Student: The target is a DUF4440 domain-containing protein from Bacteroidota, with this sequence: METPTKITPQQIEEQEAILLQAMQTSNVALLDKLIHPQLQFTIPTGQVVSKAMDLEGYRSGNMTIESMAPSEQQIQIIGESAVVTVKIDMKGVFLGQPFQGLFRFTRFWKLIDNQWQIVGGSSVQINA
The binder is a 64-residue minibinder, and its starting sequence is: SEEEKRERIELLLMQIGMTIWLFENFGSEDESEEALNDPMVFTPSKLIRILRRLINEIEDILNQ

Predicted starting complex, target first:
């Protein structure tokens, strides 16, 4: 007899760690599994990025992440969804130009067919 | 297809926006020879070079 999967914040903590590692290694196959096809993600310019745009940045090498240092992570479980906020000190290279900044990410996770997927979010620059 | 062209152009427009944002927030007005040769310094010359490349890619798509 099957029992319902219990949803815990530790599941989201694990998914968040996997996500950051996938970004730092440009693991497009893993990112493809973690990101929902209907993703809407707002970047610091105010533009909304789709899954296809996000993956192409990693696939092409136009965005590479050298390091991410997360802090102040908060997870709210809401039914079969989770809202994460996290502060990330991030270093990377965009279109050949190095950058480093402090950002606060908001991510919305949803459990779909026993797999957690990112369905939306935003990032904003913050000052130390 | 026309849909594919539109998606490629939208990506390039996003990259233009992000490039400008990076210069505004992390750029330097230093155009000395030392700065131009330092890969860590985002100079106005580097900004112009990246933007010209992205615009040329859009023009290439539109001329297909």
């Amino acid at each position: 007899m099957e029992t319902p999967t219990k949803i815990t914040p530790q599941q989201i903590e694990e998914q968040e760690a996997i996500l950051l590692q996938a970004m730092q290694t440009s693991n497009v196959a893993l990112l493809d599994k973690l990101i929902h096809p209907q993703l809407q993600f707002t970047i610091p310019t105010g533009q909304v990025v789709s899954k296809a745009m996000d993956l192409e940045g990693y696939r092409s090498g136009n965005m590479t992440i050298e390091s991410m240092a997360p802090s102040e992570q908060q997870i709210q479980i809401i039914g079969e969804s989770a809202v994460v906020t996290v502060k990330i000190d991030m270093k990377g290279v965009f279109l050949g130009q190095p950058f480093q900044g402090l950002f606060r990410f908001t991510r919305f996770w949803k459990l779909i067919d026993n797999q957690w997927q990112i369905v939306g979010g935003s990032s904003v620059q913050i000052n130390a | 297809s026309e849909e594919e062209k539109r998606e490629r152009i939208e990506l390039l427009l996003m990259q233009i926006g992000m490039t400008i944002w990076l210069f505004e927030n992390f750029g330097s007005e230093d155009e000395s020879e030392e700065a131009l040769n330092d890969p860590m310094v985002f100079t106005p010359s580097k900004l112009i070079r990246i933007l010209r490349r992205l615009i040329n890619e859009i023009e290439d798509i539109l001329n297909q």

Tutor: Nothing here has been measured in a lab: the structures are computed, and each effect is called from how favorably a model predicts the interface.

Student: The first candidate carries Q15M, W21Y and L22I, all in the binder's helix 1. Is it going to bind the target worse?

Tutor: No, better, by prediction, so all three mutations enter the baseline. Q15 lies against the target's F94, and M15 reaches L95 as well. W21 touches P44, T45, F103 and Q125; Y21 keeps P44 and T45 and hydrogen-bonds to Q125, but gives up F103. I22 stays on F94 and F99, as L22 did. Swapping a polar side chain for a greasy one beside F94 probably helps, though the three changes can't be separated.

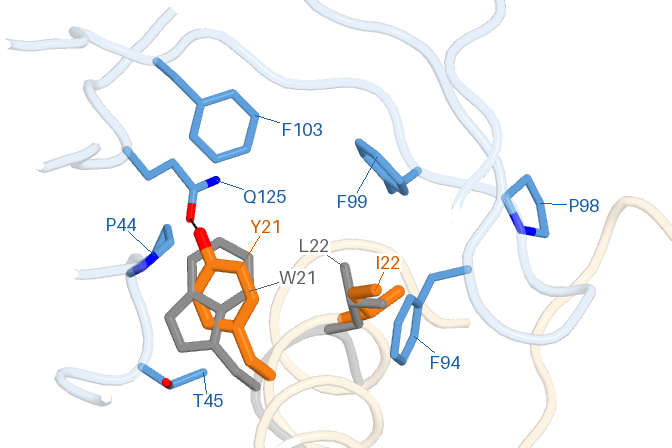
W21Y and L22I near target residues P44, T45, F94, P98, F99, F103 and Q125, with old side chains in gray, new ones in orange and the target in blue. Here and below, any dashes link polar atoms that lie close in one sampled model; a bond that most other predictions lack is treated as absent in the text.

Student: What happens to affinity for the target when E10P, M15L and F26Y are introduced into helix 1?

Tutor: Affinity is predicted to fall, and the baseline stays. The binder settles into a different pose. F26 had been buried among F99, Q100, G101 and F103 of the target; Y26 now sits on M53. L15 moves from F94 and L95 to T45, and P10 grazes Q97, P98 and F99 where E10 had grazed M53. Proline tends to disrupt helices, which may contribute, but the contacts can't say which mutation moves the binder.

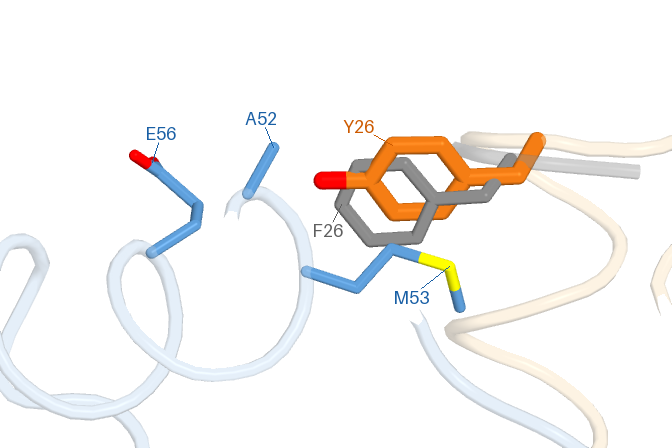
F26Y near target residues A52, M53 and E56, with the old binder laid onto the new pose.

Student: Next come L11A in helix 1, F42W in the loop before helix 3, and R53P in helix 3. Do they help or hurt?

Tutor: They hurt, and the predicted loss is large, so none is kept. L11 rests on the target's M53, while the much smaller A11 only grazes it. W42 stays on Q97 and adds a hydrogen bond to the backbone of P98. P53 loses R53's light touch on L95. Elsewhere, I22 and F26 both come away from F99. Lost bulk at position 11 is one plausible reason, and a proline inside a helix is another.

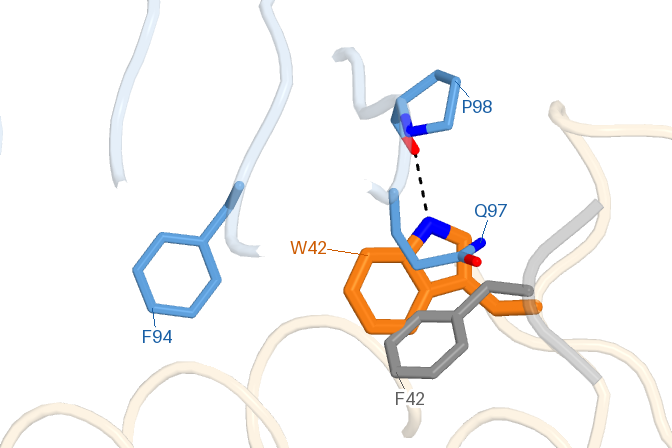
F42W near target residues F94, Q97 and P98.

Student: Is the L36D, M40G variant going to bind the target worse? L36 is in helix 2 and M40 in the loop after it.

Tutor: No, better, according to the prediction, and both mutations join the baseline. The contacts don't explain why. Neither L36 nor D36 touches the target, and M40's packing against P98 shrinks to a graze with G40. An aspartate may simply suit a position that faces away from the target better than a leucine does, but that is a guess, and the gain belongs to the pair.

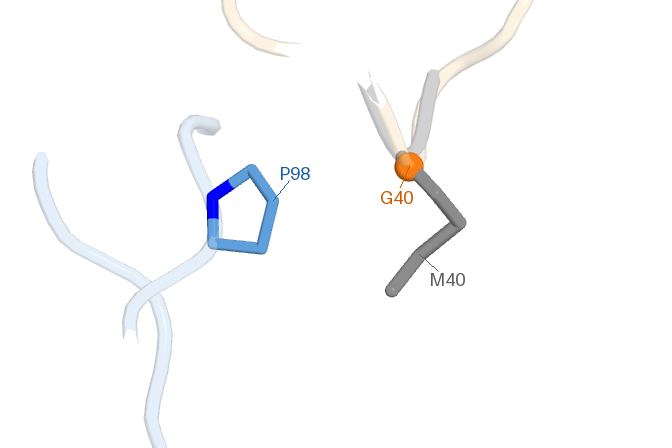
M40G near target residue P98.

Student: What happens to affinity when M14Q, in helix 1, and I50M, in helix 3, go into this new baseline?

Tutor: It is predicted to fall far, and the baseline is unchanged. M14 packs on the target's I43 and Q47; Q14 sits on M53 instead. M50 actually touches more than I50 did, adding F94 and L95 to Q97. But the pose shifts, and M18 leaves both I43 and F94 while Y21 leaves P44. Putting a polar side chain in M14's greasy place is a likely contributor, and the extra contacts of M50 don't make up for the loss.

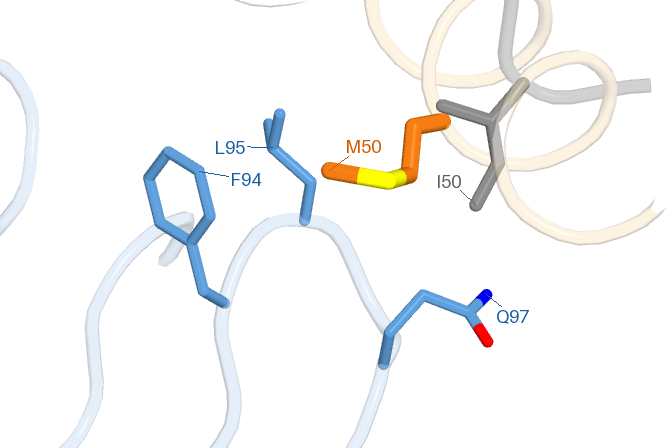
I50M near target residues F94, L95 and Q97.

Student: Do L11F and M18L in helix 1, together with F42W in the loop, help or hurt?

Tutor: They hurt, with a large predicted loss, and the baseline stands. The direct contacts look healthy: F11 keeps M53 and E56 and adds G57, L18 keeps I43 and F94, and W42 gains F94 and a hydrogen bond to the backbone of P98. The one recorded loss is I22's contact with F99. The larger aromatic rings may fit poorly, but the contacts alone don't account for so big a drop.

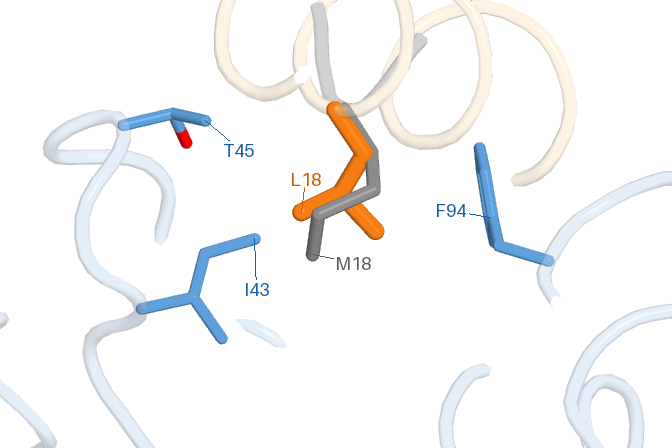
M18L near target residues I43, T45 and F94.

Student: Is the G17S, F42S, L54I variant going to bind the target worse? Those sit in helix 1, the loop and helix 3.

Tutor: Yes, much worse by prediction, so nothing carries over. S17 gains packing on T45 and a hydrogen bond to Q47, where G17 only brushed both. I54 grazes L95 just as L54 did. The visible loss is at position 42: F42 packs on Q97, and S42 touches nothing. Losing that large aromatic side chain probably matters, though three mutations share the result.

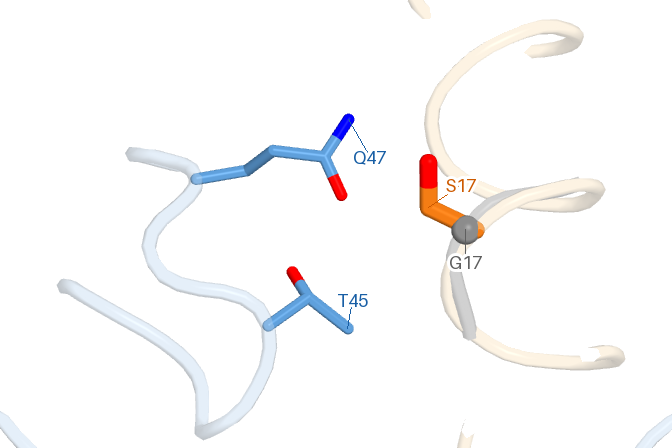
G17S near target residues T45 and Q47.

Student: What happens to affinity when E10D, in helix 1, and K46G, in helix 3, are introduced?

Tutor: The prediction is that affinity falls, and the baseline holds. D10 brushes the target's M53 exactly as E10 did. K46 packs on Q97, whereas G46 has no side chain to reach it. Y21 picks up F103, which doesn't compensate. The missing lysine contact is the clearer suspect, since the change at position 10 leaves its contact alone.

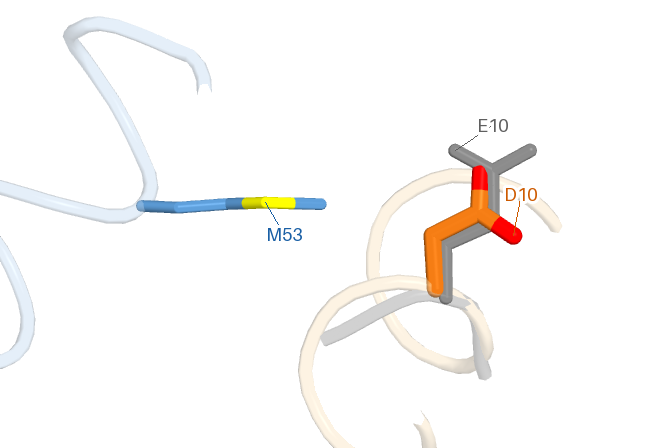
E10D near target residue M53.

Student: Do E10H, L11H and F26L, all in helix 1, help or hurt?

Tutor: They hurt, by a large predicted margin, and the baseline remains. H10 now packs on M53, and H11 keeps both M53 and E56. L26, however, holds only F99 and Q100, while F26 also covers G101 and F103. K46 loses Q97 too. A likely reason is that leucine is smaller than phenylalanine and lacks its ring, though a polar histidine replacing L11 may also cost something.

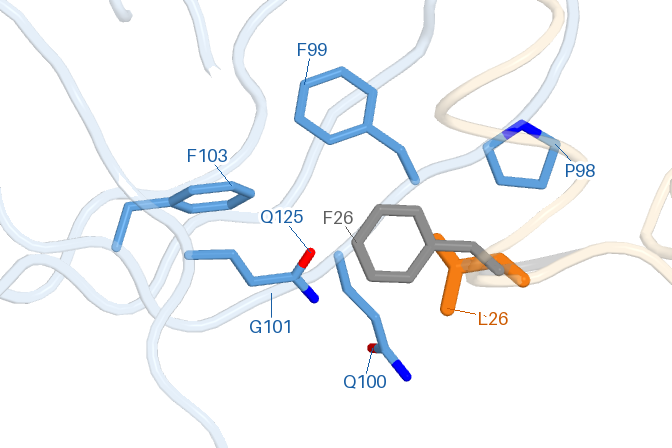
F26L near target residues P98, F99, Q100, G101, F103 and Q125.

Student: Is the candidate with M18H and F26L in helix 1, plus P39V in the loop, going to bind the target worse?

Tutor: Yes, far worse in the prediction, and the baseline stays. The model finds no placement for this variant that can be trusted, so there are no new contacts to read. In the baseline, M18 lies on the target's I43 and F94, F26 on F99, Q100, G101 and F103, and P39 brushes G96 and P98. Histidine is more polar than methionine and probably suits the greasy spot by I43 and F94 less well.

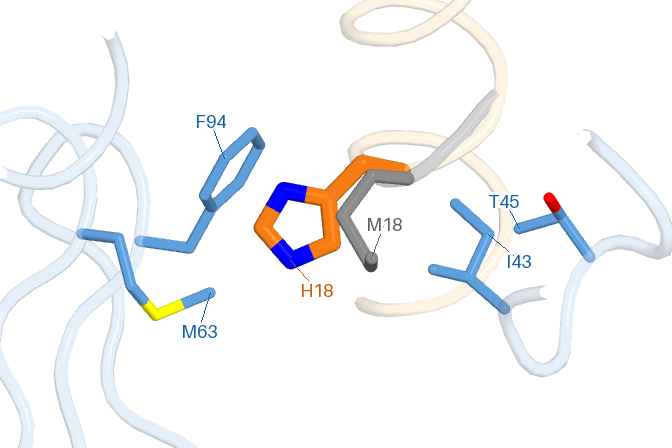
M18H near target residues I43, T45, M63 and F94, with the variant laid onto the earlier design's pose.

Student: What happens to affinity with M14L and M15Q in helix 1 and V41A in the loop?

Tutor: It is predicted to fall, leaving the baseline as it is. L14 touches more than M14, adding V49 and M53 to I43 and Q47. Q15 still lies on F94 and L95, and A41 brushes Q97 as V41 did. So contacts alone don't explain the drop. One inference is that a polar glutamine is a poorer partner than methionine for F94 and L95, even at the same spot.

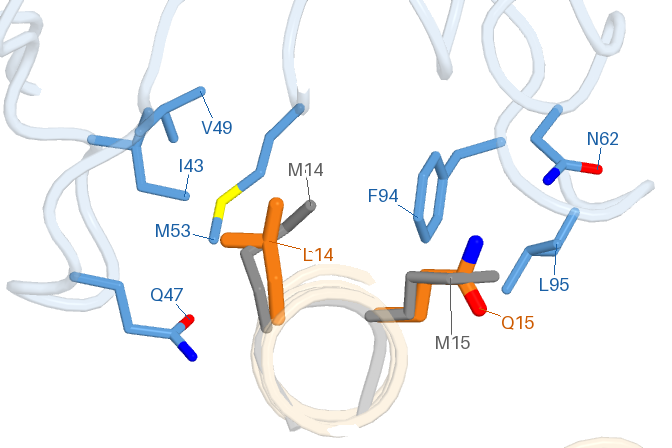
M14L and M15Q near target residues I43, Q47, V49, M53, N62, F94 and L95.

Student: Do Y21F in helix 1 and K46H and R53I in helix 3 help or hurt?

Tutor: They hurt, by prediction, so the baseline keeps Y21, K46 and R53. F21 packs on P44, T45, F103 and Q125, but phenylalanine has no hydroxyl, so the hydrogen bond to Q125 is gone. H46 still packs on Q97, and I53 loses R53's faint touch on L95. The lost hydrogen bond is a reasonable suspect, not a proven one.

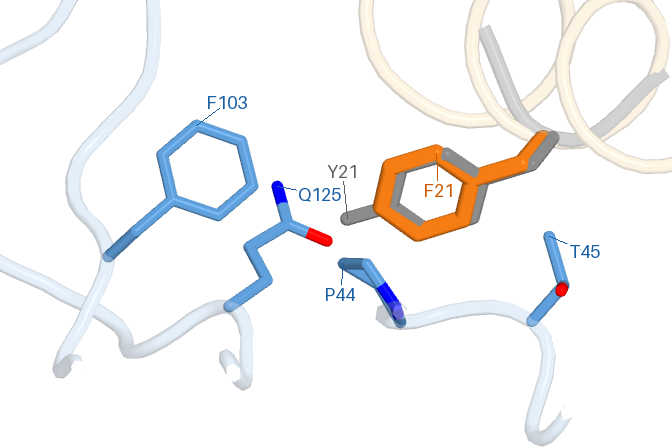
Y21F near target residues P44, T45, F103 and Q125.

Student: Is the F26V, I50T variant going to bind the target worse, with one mutation in helix 1 and the other in helix 3?

Tutor: Yes, worse, the model predicts, and neither is adopted. V26 merely brushes P98 and Q100, where F26 packs on F99, Q100, G101 and F103. T50 grazes L95 in place of I50's packing on Q97. Y21 gains F103 and N25 gains a hydrogen bond to Q125, yet the balance is still unfavorable. Both new side chains are smaller than the old, which probably leaves contact surface unfilled.

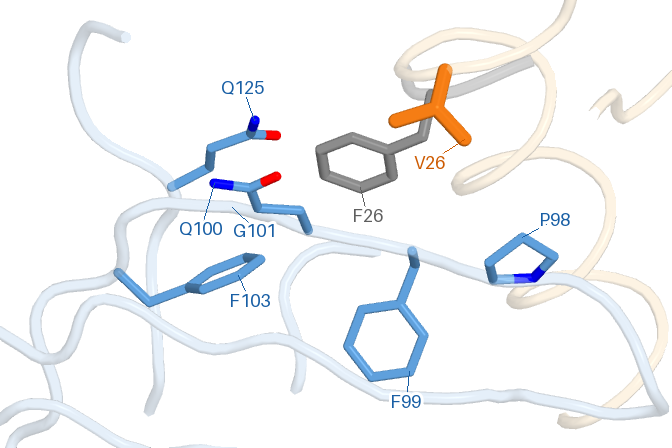
F26V near target residues P98, F99, Q100, G101, F103 and Q125.

Student: What happens to affinity when M14H and N25H go into helix 1 and G40Y into the loop?

Tutor: Affinity is predicted to fall, and the baseline survives. H14 hydrogen-bonds to Q47 and packs on it and M53, but leaves I43. H25 packs on Q125, which N25 only brushes. Y40 grazes P98 no more firmly than G40. Trading a greasy methionine for a polar histidine may cost more than the new hydrogen bond returns.

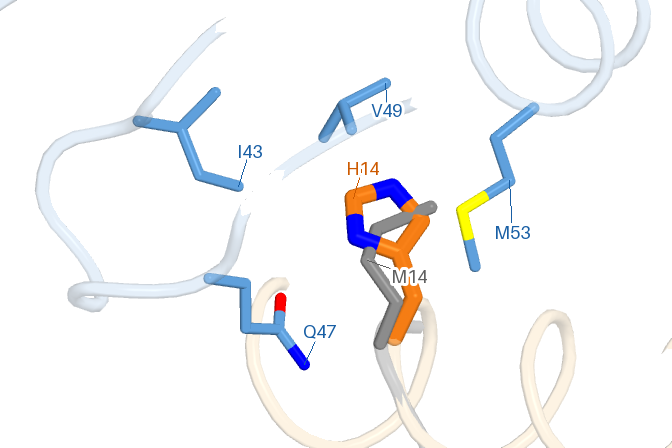
M14H near target residues I43, Q47, V49 and M53.

Student: Do Y21R, I22L and N25G, all in helix 1, help or hurt?

Tutor: They hurt, with a large predicted loss, so the baseline stays put. The pose shifts. Y21 had packed on P44 and T45 and hydrogen-bonded to Q125; R21 only brushes Q47. L22 grazes T45 instead of packing on F94 and F99, and G25 touches nothing. R49 gains a hydrogen bond to Q97, but F26 lets go of F99 and Q100. Replacing an aromatic ring with a charged, flexible chain at position 21 is a plausible cause among the three.

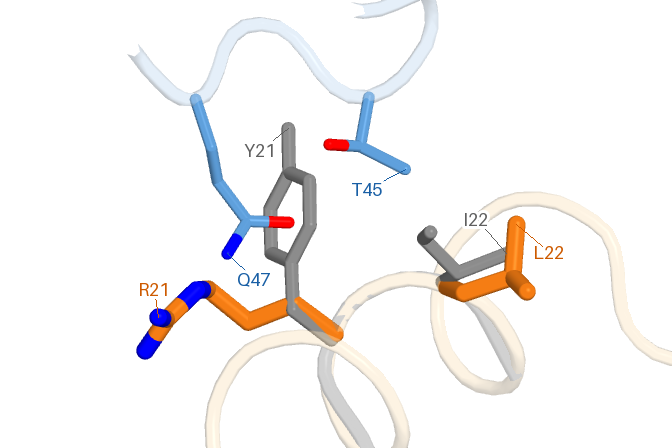
Y21R and I22L near target residues T45 and Q47, with the old binder laid onto the new pose.

Student: Is the variant with L11E in helix 1 and F42Y in the loop going to bind the target worse?

Tutor: Yes, worse is the prediction, and the baseline doesn't move. The contacts hardly change: E11 still meets M53 and E56, and Y42 still packs on Q97. What changes is the chemistry. E11 brings a negative charge beside the target's own acidic E56, which is probably unfavorable, though F42Y may share the blame.

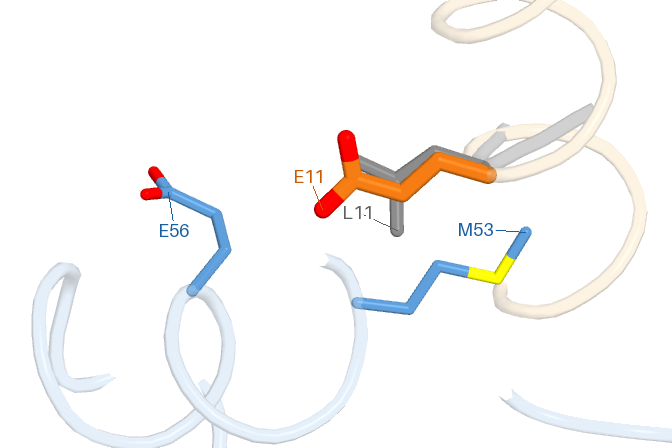
L11E near target residues M53 and E56.

Student: What happens to affinity with M15E and E24I in helix 1 and A35D in helix 2?

Tutor: It falls, according to the model, so M15, E24 and A35 remain in the baseline. Positions 24 and 35 touch no target residue before or after. M15 packs on F94 and L95, while E15 keeps only F94. A charged side chain is likely a poor match for that greasy pair, although the two distant mutations can't be ruled out.

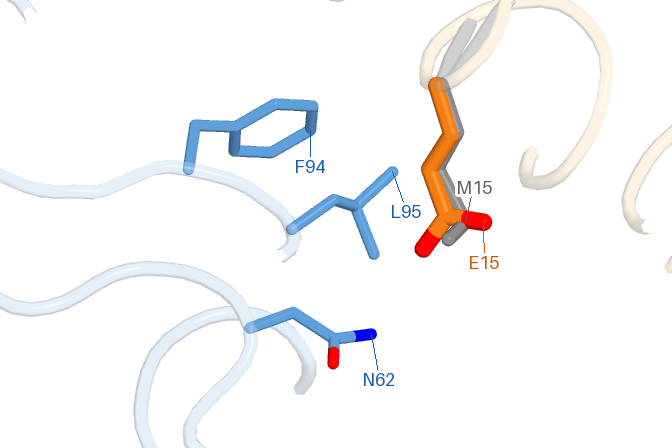
M15E near target residues N62, F94 and L95.

Student: Do G17A and Y21F in helix 1, with I50Y in helix 3, help or hurt?

Tutor: They hurt, and the predicted drop is large; the baseline is kept. On paper the contacts grow: A17 packs on T45, F21 adds F103 and packs on Q125, and Y50 both packs on and hydrogen-bonds to Q97. What disappears is Y21's hydrogen bond to Q125. That may contribute, but it hardly explains the size of the loss.

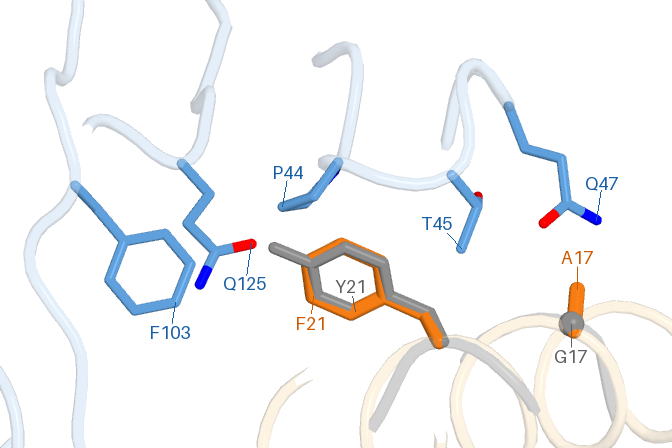
Y21F and G17A near target residues P44, T45, Q47, F103 and Q125.

Student: Is the L11K, N25S variant, with both mutations in helix 1, going to bind the target worse?

Tutor: Yes, worse by prediction, and neither mutation is taken up. S25 gains a hydrogen bond to Q125, but K11 only brushes E56 and no longer touches M53. A positive charge near the acidic E56 might sound attractive, yet losing the greasy contact with M53 probably outweighs it.

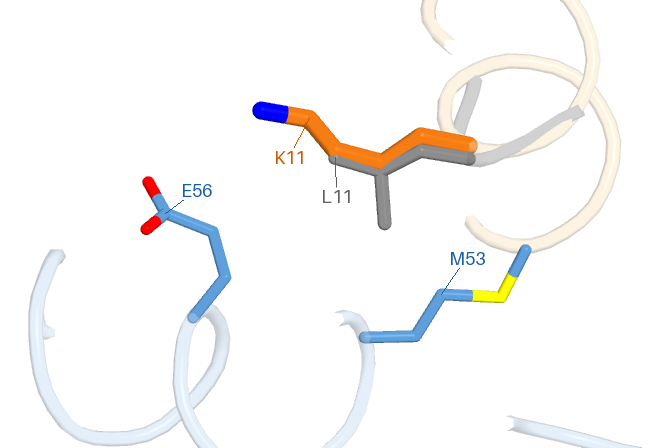
L11K near target residues M53 and E56.

Student: So which design ends up best overall, and what is its sequence?

Tutor: The baseline set by L36D and M40G, which also carries Q15M, W21Y and L22I. It is predicted to bind far better than the starting design, with a confidently modelled interface. Its sequence is: SEEEKRERIELLLMMIGMTIYIFENFGSEDESEEADNDPGVFTPSKLIRILRRLINEIEDILNQ

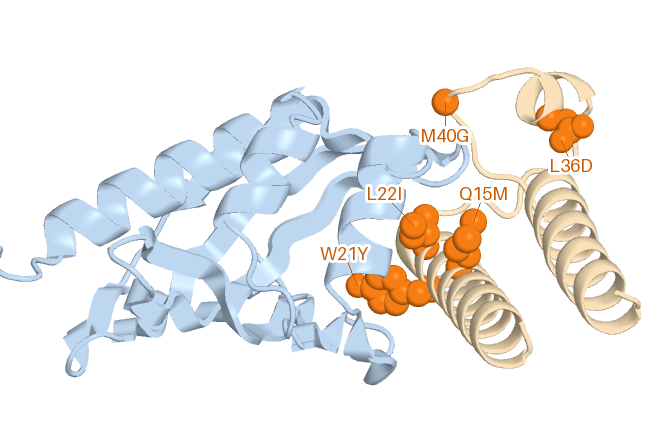
The whole final complex, with the target in pale blue, the binder in pale orange and the side chains that differ from the start as orange spheres.

Student: What does this target want from a binder, then?

Tutor: The predictions favor a mostly greasy face on helix 1. L11 sits on M53 and E56, M14 on I43 and Q47, M15 on F94 and L95, M18 on I43 and F94, and I22 on F94 and F99. Polar or charged replacements at 11, 14, 15 and 18 always come with a predicted loss, but so do A11, F11, L14, L15 and L18, so greasiness alone isn't enough.

Position 21 favors tyrosine, which combines an aromatic ring with a hydrogen bond to Q125; both candidates with F21 lose that bond and fare worse. Position 26 favors phenylalanine, packed among F99, Q100, G101 and F103, over tyrosine, leucine or valine. Around Q97, the predictions favor keeping F42, K46 and I50, since every candidate that alters one of them does worse, even when contacts are gained.

Avoid charge at 11 and 15, small side chains at 26, and judging a mutation by its contact count. Keep some doubt, too: every candidate combines mutations, so no single change is proven responsible, and the benefit of L36D with M40G remains unexplained by contacts.